Target, a VRR-NUC domain-containing protein from Bacteroidales: MKKPRLTFDELVERANATKEKAKPRHIESHIQRNCFYWFGLQYPHLRPLFFAVPNGGGRNKREAGILKAEGVTAGVADAILLKPSGGYASLCVEFKTKKGSQRQTQKEWQKAAEANGNKYVIVRSFDDFKREITEYLGAV

Starting design, a 66-residue minibinder with three helices: DKKLKLKNPKLMKELKKAVEEADGDLAKAFFEIGKAGDKAGNLSDDEQLFVENLMDVVYKEWEKEQ

A model of the two together, with the target as the first chain:
């Protein structure tokens, strides 16, 4: 049985029903979500090894102190692909808007990760993400 | 929604082309919408959020078919 296809206008209507405001954090979140969707479509067997790292932001000061004691670490990349490739132990991915910059804790964490055999990339678009993953996994 | 179309008709044309060329293949539409958004360049924050929302909607429709 043929399914009715959704038209472009119907898809636009559904996209416009979302009530999020355009802020850099919301844009980074959407890029990240769509990159995870793409990764799952493209590399389903590796999807369990590609995971987000919660950053703990936005909590009250008391709760943040408990999470830090439990091992939450400032500056950790937004996502990690735990699959060795190209001589690297893992790929660490930081999502930014086109104008976003790293915080100092992120720069420090990047240095530590790179010094310990990991690759670290900053992704500013869906195309950047696709390129970086494809290059990483295609390296021998 | 109509205001976005009036403000950036090139973007809307490329997004429409991506969806129509996918011919009901929602995974292909997802990939091609992402490409069209990246190629457009110079998107405002609202336009970027819209493109990302459109991709999310398409993916979720694909997920329902699985």
């Amino acid at each position: 049985m043929k399914k009715p296809r959704l038209t472009f206008d119907e898809l636009v209507e559904r996209a416009n029903a979302t009530k999020e405001k355009a802020k850099p954090r919301h844009i980074e979140s959407h890029i990240q979500r769509n990159c995870f969707y793409w990764f799952g479509l493209q590399y389903p067997h590796l999807r369990p090894l590609f995971f987000a790292v919660p950053n703990g932001g936005g909590r009250n000061k008391r709760e943040a102190g408990i999470l830090k004691a439990e091992g939450v670490t400032a500056g950790v990349a937004d996502a990690i692909l735990l699959k060795p490739s190209g001589g690297y132990a893992s790929l660490c991915v930081e999502f930014k808007t086109k104008k976003g910059s790293q915080r100092q804790t992120q720069k420090e964490w990047q240095k530590a990760a790179e010094a310990n055999g990991n690759k670290y990339v900053i992704v500013r678009s869906f195309d950047d993400f696709k390129r970086e993953i494809t290059e990483y996994l295609g390296a021998v | 929604d109509k205001k976005l179309k009036l403000k950036n008709p090139k973007l809307m044309k490329e997004l429409k082309k991506a969806v129509e060329e996918a011919d009901g293949d929602l995974a292909k539409a997802f990939f091609e919408i992402g490409k069209a958004g990246d190629k457009a360049g110079n998107l405002s924050d609202d336009e970027q959020l819209f493109v990302e929302n459109l991709m999310d909607v398409v993916y979720k429709e694909w997920e329902k078919e699985q």

The site was largely helical. One target helix offered a nonpolar face of Phe8, Leu11, Val12 and Ala15, covered by binder helices 1 and 3. A second surface, including target His30, Ile31, Asn34, Tyr37, Trp38, Leu41 and Phe126, met binder helices 2 and 3. Charged target residues, among them Arg5, Arg14 and Asp127, bordered these patches. All structures were computed, so every effect on binding is a prediction rather than a measurement.

## Mutant 1: L4F and E52F

The binder swaps L4F and E52F ranked better than the start and were carried forward. In helix 3, Glu52 had lain against target His30 and Ile31 and hydrogen-bonded to Asn34. Phe52 gave up the side-chain bond, kept the backbone bond and the packing, and reached target Phe126, which binder Phe30 and Asp38 no longer touched. An aromatic ring probably suited these partly nonpolar surroundings better than a carboxylate. Loop residue Phe4 only grazed target Asn16, but the two contributions were not separated.

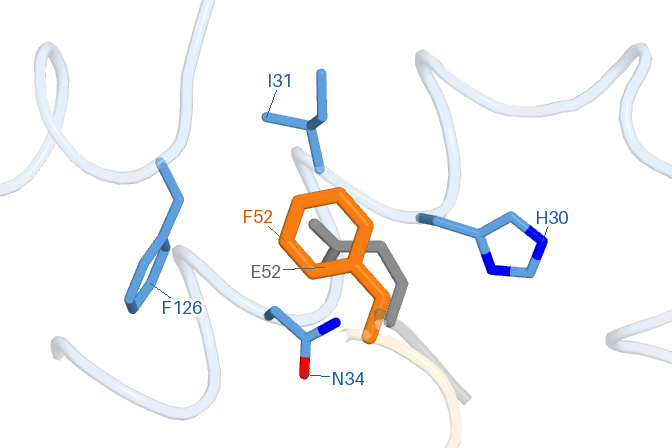
E52F with target His30, Ile31, Asn34 and Phe126, showing the old side chain in gray, the new in orange and target residues in blue. Only one of the repeated predictions is pictured each time, with dashes for its possible hydrogen bonds; only those that persist from model to model count as bonds in the text.

## Mutant 2: M12E and E61D

Combining M12E with E61D ranked far worse than the best design so far. In helix 1, Met12 had covered target Phe8 and Val12, whereas Glu12 touched only Phe8. In helix 3, the shorter Asp61 kept the salt bridge to target Arg14 but lost contact with Leu6. Reduced packing and a new charge on a nonpolar face could both have contributed.

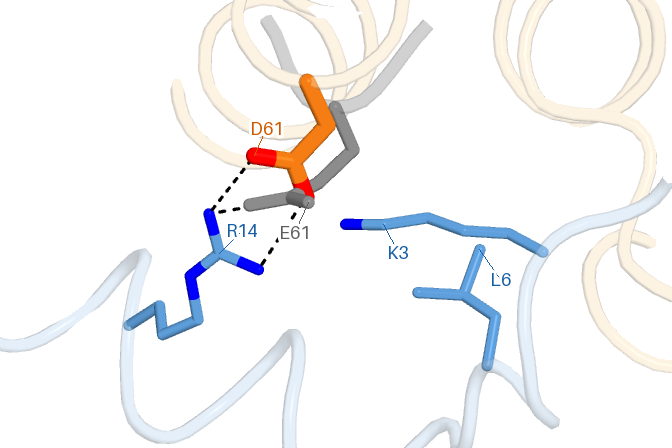
E61D beside target Lys3, Leu6 and Arg14.

## Mutant 3: V19D and G34E

The mutant carrying V19D and G34E was predicted to bind more weakly. Glu34 in helix 2 gained packing against target Phe126 and a salt bridge to Lys130, though it also approached the like charge of Asp127. In helix 1, Asp19 lost valine's contact with target Leu11, and binder Met12 and Lys16 came off target Phe8. Disturbing that hydrophobic patch may have outweighed the new bridge.

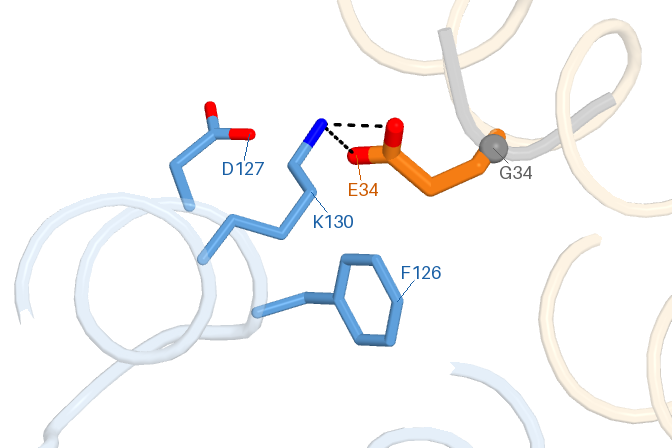
G34E with target Phe126, Asp127 and Lys130.

## Mutant 4: F31W and D38N

Two helix 2 swaps, F31W and D38N, were together predicted to be very harmful. Phe31 had rested on target Trp38 and Leu41, but the bulkier tryptophan kept only Trp38. Asn38 replaced a like-charge approach to target Asp127 with a hydrogen bond while forfeiting the salt bridge to Lys130. Relieving the repulsion apparently did not repay these losses.

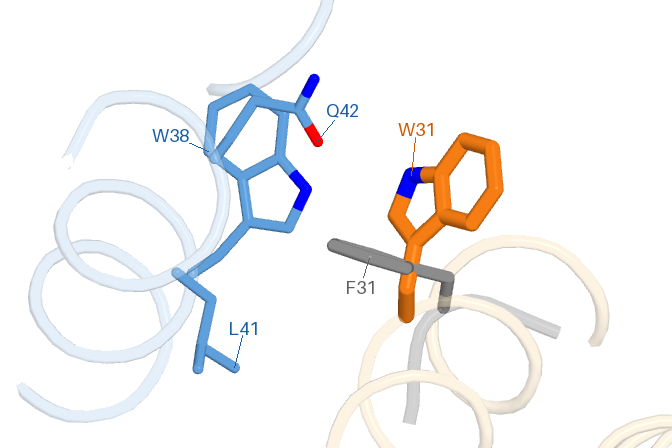
F31W near target Trp38, Leu41 and Gln42.

## Mutant 5: F4M and L54F

With F4M and L54F, the design ranked far worse. Met4, like the phenylalanine before it, only brushed target Asn16. In helix 3, Phe54 added target Phe8 and Val12 to leucine's contacts with Leu11 and Ala15. However, binder Met12 lost target Phe8, Val19 lost target Leu11 and Phe31 lost target Trp38, suggesting that the larger ring displaced existing packing.

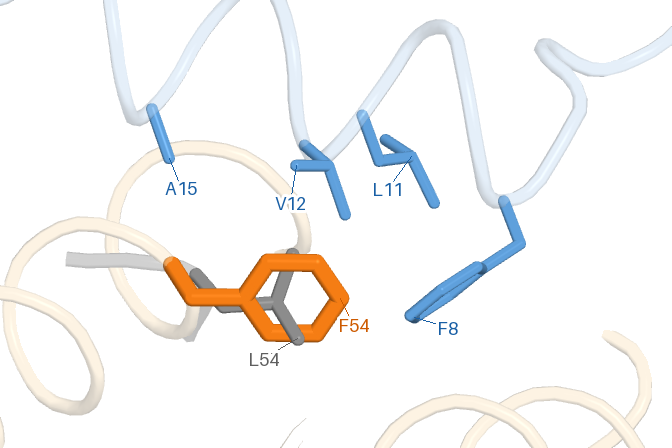
L54F among target Phe8, Leu11, Val12 and Ala15.

## Mutant 6: K16F and F30Y

Weaker binding was predicted for K16F with F30Y. Phe16 lay against target Phe8 much as lysine had. Tyr30 in helix 2 retained contact with target Tyr37, Trp38 and Leu41 and added hydrogen bonding to Asn34. Elsewhere, helix 3 lost some packing at target Ala15 and Thr18, while contacts formed at target Lys19. These mixed changes did not clearly explain the result.

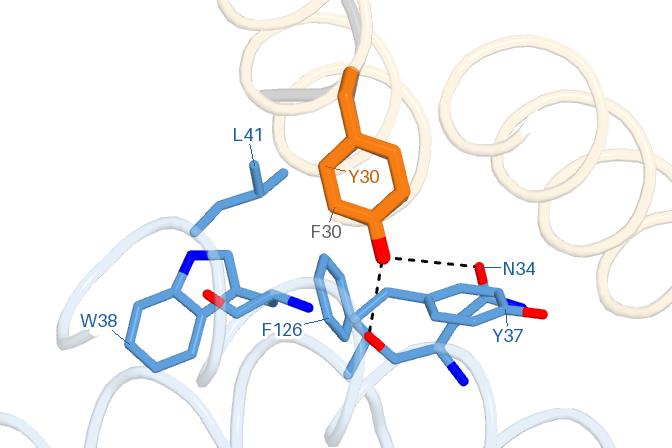
F30Y with target Asn34, Tyr37, Trp38, Leu41 and Phe126.

## Mutant 7: D23R and Y59R

The arginine swaps D23R and Y59R ranked far worse. Loop residue Asp23 had formed a salt bridge and a backbone hydrogen bond with target Arg5, and Arg23 kept neither. Arg59 in helix 3 still met target Tyr37 but lost Leu41, and binder Phe30 separated from target Trp38 and Leu41. A loosened aromatic cluster and a reversed charge were both plausible causes.

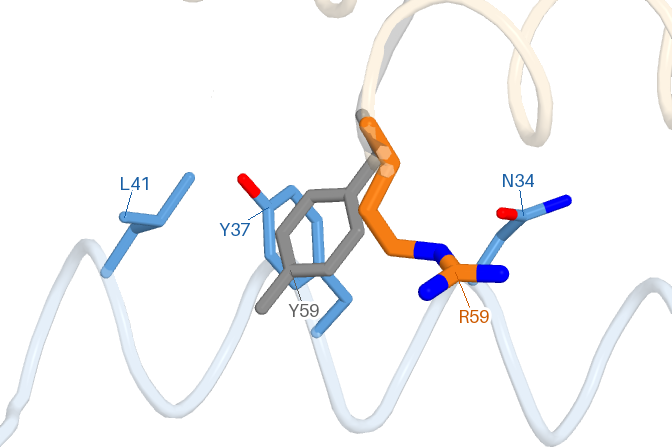
Y59R beside target Asn34, Tyr37 and Leu41.

## Mutant 8: F4Q and V57M

Pairing F4Q with V57M was predicted to be harmful. Position 4 remained in marginal contact with target Asn16. Met57 in helix 3 preserved valine's packing against target Arg14 and Ala15 and extended to Leu11, so the contacts offered no clear reason for the decline.

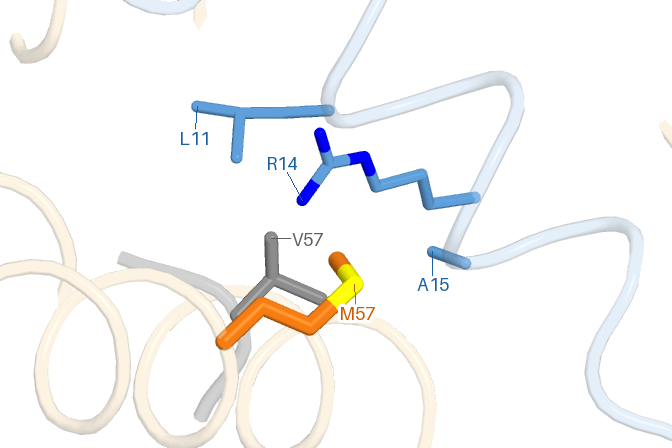
V57M with target Leu11, Arg14 and Ala15.

## Mutant 9: K16R and D56E

The mutant with K16R and D56E was predicted to bind more tightly and became the best design so far. Arg16 in helix 1 stayed on target Phe8 and added a salt bridge to Asp9. Glu56 in helix 3 kept the packing and hydrogen bond with target Tyr37 and added a bridge to Arg33. Both swaps preserved charge while extending reach, which probably let them engage new partners without sacrificing old ones.

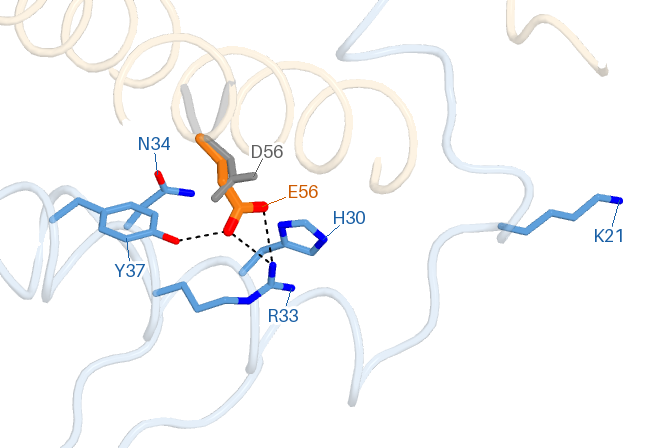
D56E with target Lys21, His30, Arg33, Asn34 and Tyr37.

## Mutant 10: L6I and E14D

Adding L6I and E14D ranked better, and both swaps were retained. Neither loop position 6 nor helix 1 position 14 touched the target consistently, before or after. Binder Lys3 and Phe4 gained contact with target Lys19, and binder Asn53 hydrogen-bonded to the backbone of target Ala15, a residue that binder Leu54 ceased to touch. The benefit was presumably indirect, perhaps through a shift in the N-terminal loop.

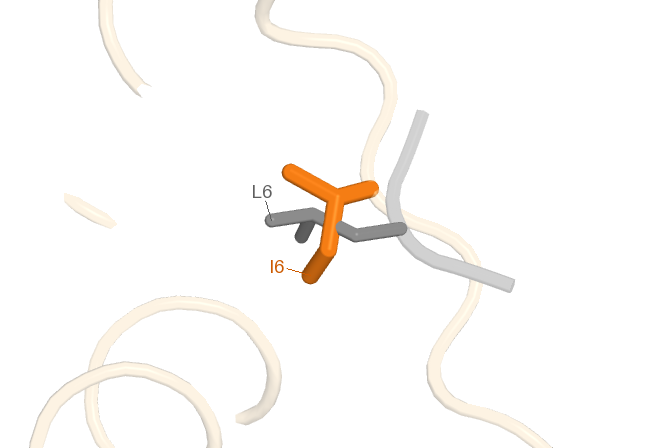
L6I, with no target residue near enough to be drawn.

## Mutant 11: L15V and D46L

The swaps L15V and D46L ranked worse than the best design so far. Val15 in helix 1 still met target Phe8. In helix 3, Asp46 had skimmed target Ala22, and Leu46 found no stable partner. Hydrogen bonds from binder Lys3 to target Lys19 and from binder Asn53 to target Thr18 disappeared, which may have mattered more than the local changes.

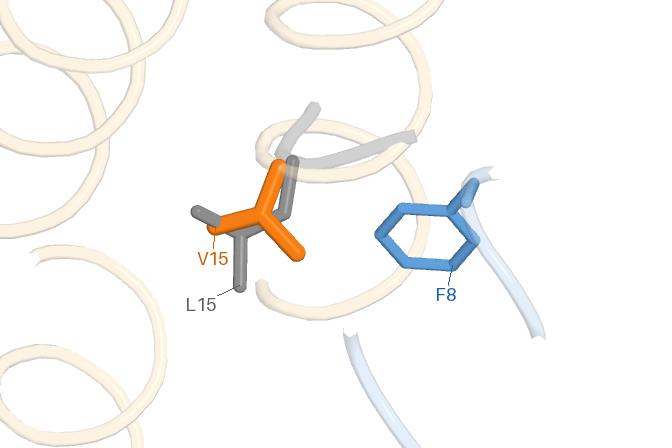
L15V next to target Phe8.

## Mutant 12: L15S and D23L

Together, L15S and D23L were predicted to be harmless, but brought no gain and were not kept. Ser15 maintained contact with target Phe8, while Leu23 lost the salt bridge to target Arg5. Neither that bridge nor a large side chain at position 15 therefore seemed essential. This cast some suspicion on D46L in mutant 11, without isolating it.

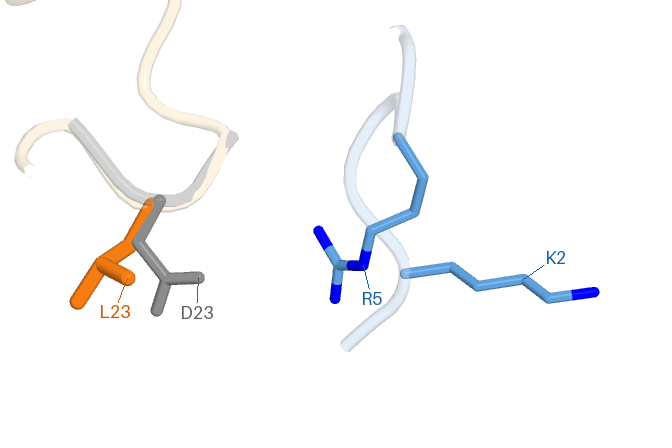
D23L near target Lys2 and Arg5.

## Mutant 13: R16A and L49E

Introducing R16A and L49E weakened predicted binding. Ala16 touched target Phe8 but could not bridge to Asp9. In helix 3, Leu49 had nestled against target Ala22, Ile27 and His30, whereas Glu49 lay against target His26 and hydrogen-bonded to both histidines. These polar contacts apparently fell short of replacing the lost packing and salt bridge.

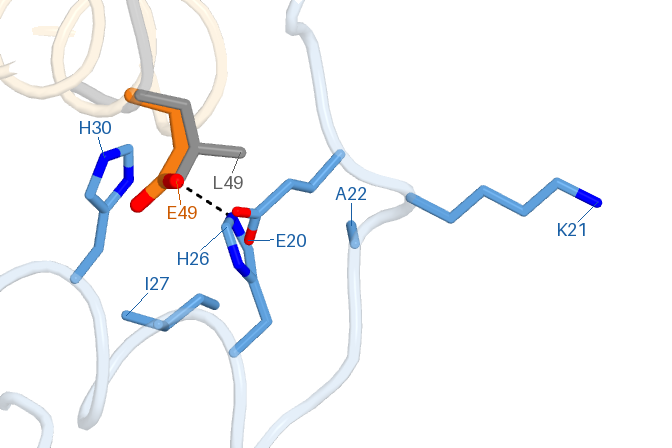
L49E with target Glu20, Lys21, Ala22, His26, Ile27 and His30.

## Mutant 14: N53S and E56Y

The helix 3 pair N53S and E56Y ranked worse. Asn53 had hydrogen-bonded to the backbone of target Ala15 and Thr18 and to the side chains of Thr18 and His30. The shorter serine merely rested on target Ala15. Tyr56 lay against target Thr18, Arg33 and Tyr37 without glutamate's salt bridge or hydrogen bond. Both positions thus lost specific polar interactions, a likely source of the decline.

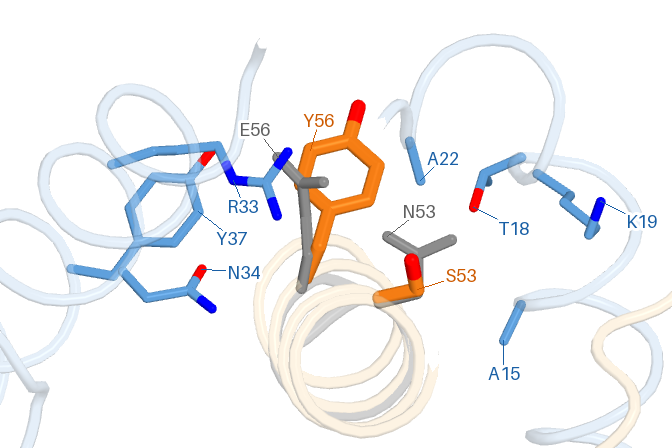
E56Y and N53S with target Ala15, Thr18, Lys19, Ala22, Arg33, Asn34 and Tyr37.

## Mutant 15: D45E and Q48F

The ranking was essentially unchanged by D45E and Q48F, and neither was adopted. Near the start of helix 3, Glu45 touched target Ile27 as aspartate had. Gln48 had only grazed that residue, while Phe48 settled against both it and target Ile31. Extra nonpolar contact here brought no evident benefit.

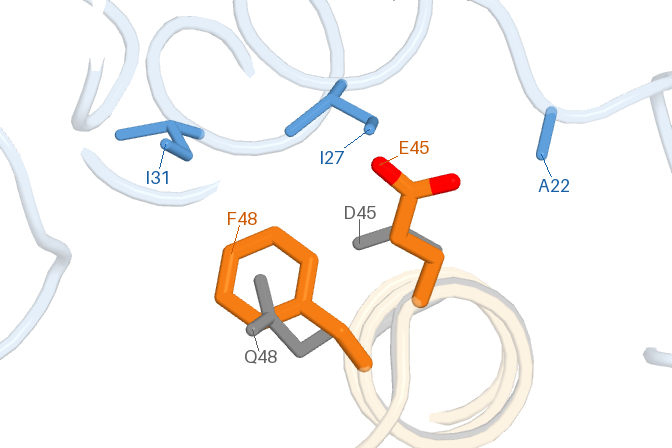
D45E and Q48F beside target Ala22, Ile27 and Ile31.

## Mutant 16: M55W and E56L

The combination of M55W and E56L ranked far worse. The mutant could not be placed reliably on the target, so its contacts were unknown. Previously, Met55 in helix 3 had fitted against target Asn34 and Phe126, and Glu56 had engaged target Arg33 and Tyr37. Tryptophan may have been too bulky, and leucine could not supply glutamate's polar bonds.

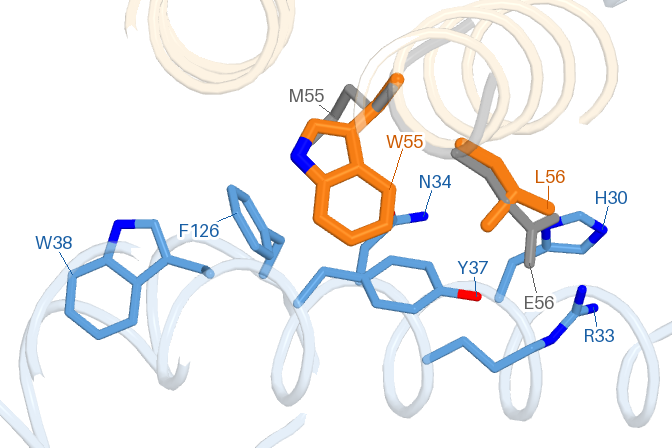
M55W and E56L laid onto the earlier design's pose, with target His30, Arg33, Asn34, Tyr37, Trp38 and Phe126.

## Mutant 17: K2M and D45A

With K2M and D45A, the mutant ranked about level with the best design so far, which stayed in place. Loop residue Met2 lay against target Lys19, which lysine had only brushed, while Ala45 lost most of the contact with target Ile27. Either both positions were tolerant or small effects offset each other.

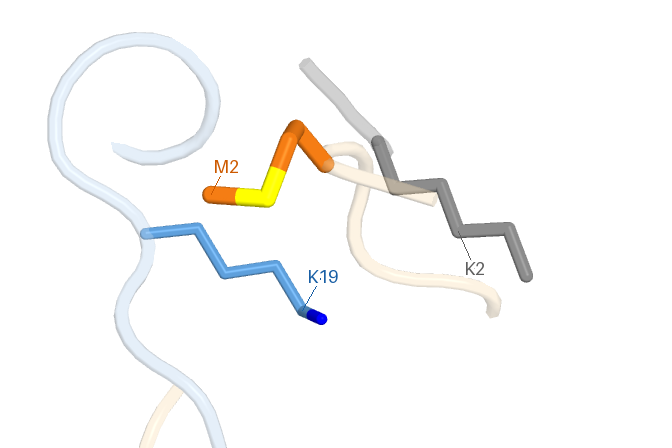
K2M next to target Lys19.

## Mutant 18: K3E and W62Y

The swaps K3E and W62Y were jointly predicted to be harmful. In the N-terminal loop, Glu3 remained against target Asn16 but lost the backbone hydrogen bond to Lys19. Tyr62 in helix 3 still met target Leu41. The charge reversal may have moved the loop, or the smaller ring may have covered that leucine less well.

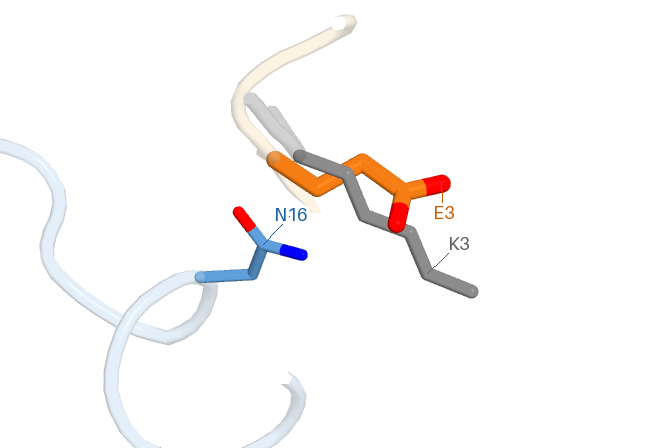
K3E next to target Asn16.

## Mutant 19: F4W and F31R

The mutant bearing F4W and F31R was predicted to bind more weakly. Phe4 had contacted target Asn16 and Lys19, whereas Trp4 moved to target Thr18, and the loop's backbone hydrogen bonds to the target were lost. Phe31 had sat against target Trp38, Leu41 and Gln42, but arginine only skimmed the last two. Either disruption could have been responsible.

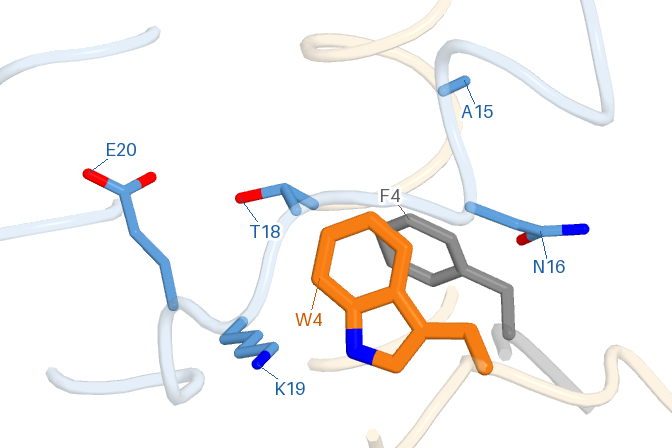
F4W with target Ala15, Asn16, Thr18, Lys19 and Glu20.

## Final design and target preferences

Mutant 10 was the best design overall. It carried L4F, L6I, E14D, K16R, E52F and D56E, ranked far better than the start, and had a confidently predicted interface.

Final sequence: DKKFKIKNPKLMKDLRKAVEEADGDLAKAFFEIGKAGDKAGNLSDDEQLFVFNLMEVVYKEWEKEQ

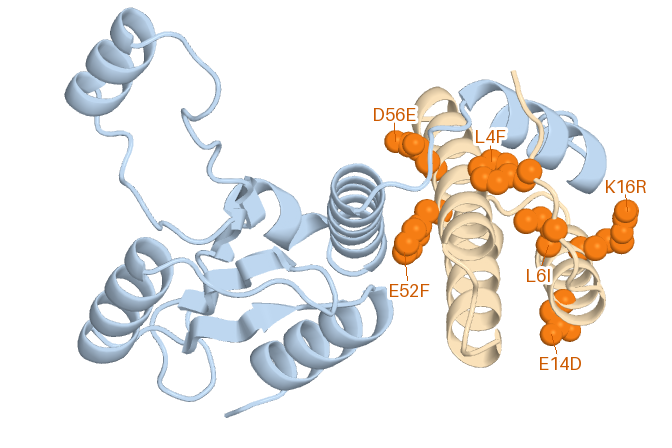
The final complex, with the target in pale blue, the binder in pale orange and side chains that differ from the start as orange spheres.

The predictions favored nonpolar side chains of fitting size on both target surfaces, although paired swaps left individual preferences as inferences. Binder Met12, Val19, Phe50, Leu54 and Val58 covered the patch of target Phe8, Leu11 and Val12. The binder's aromatic Phe30, Phe31, Tyr59 and Trp62 gathered around target Leu41, with some also reaching Tyr37 or Trp38. Binder Leu49, Phe52 and Met55 covered the stretch from target Ile27 to Asn34, together with target Phe126.

Around this packing, the predictions favored polar side chains long enough to reach their partners: binder Arg16 for target Asp9, Glu56 for target Arg33 and Tyr37, and Asn53 for target Ala15, Thr18 and His30. Acidic binder residues Asp38 and Glu61 paired with target Lys130 and Arg14, respectively, and the loop bearing Lys3 and Phe4 lay along target Asn16 and Lys19. Binder positions 2, 45 and 48 tolerated the swaps tried.

The changes to avoid were those found in lower-ranked mutants: charges at binder packing positions 12, 19, 31, 49 and 59, extra bulk at 31, 54 and 55, and loss of the polar bonds at 53 and 56. New contacts alone did not ensure tighter predicted binding, especially when existing packing was lost in exchange.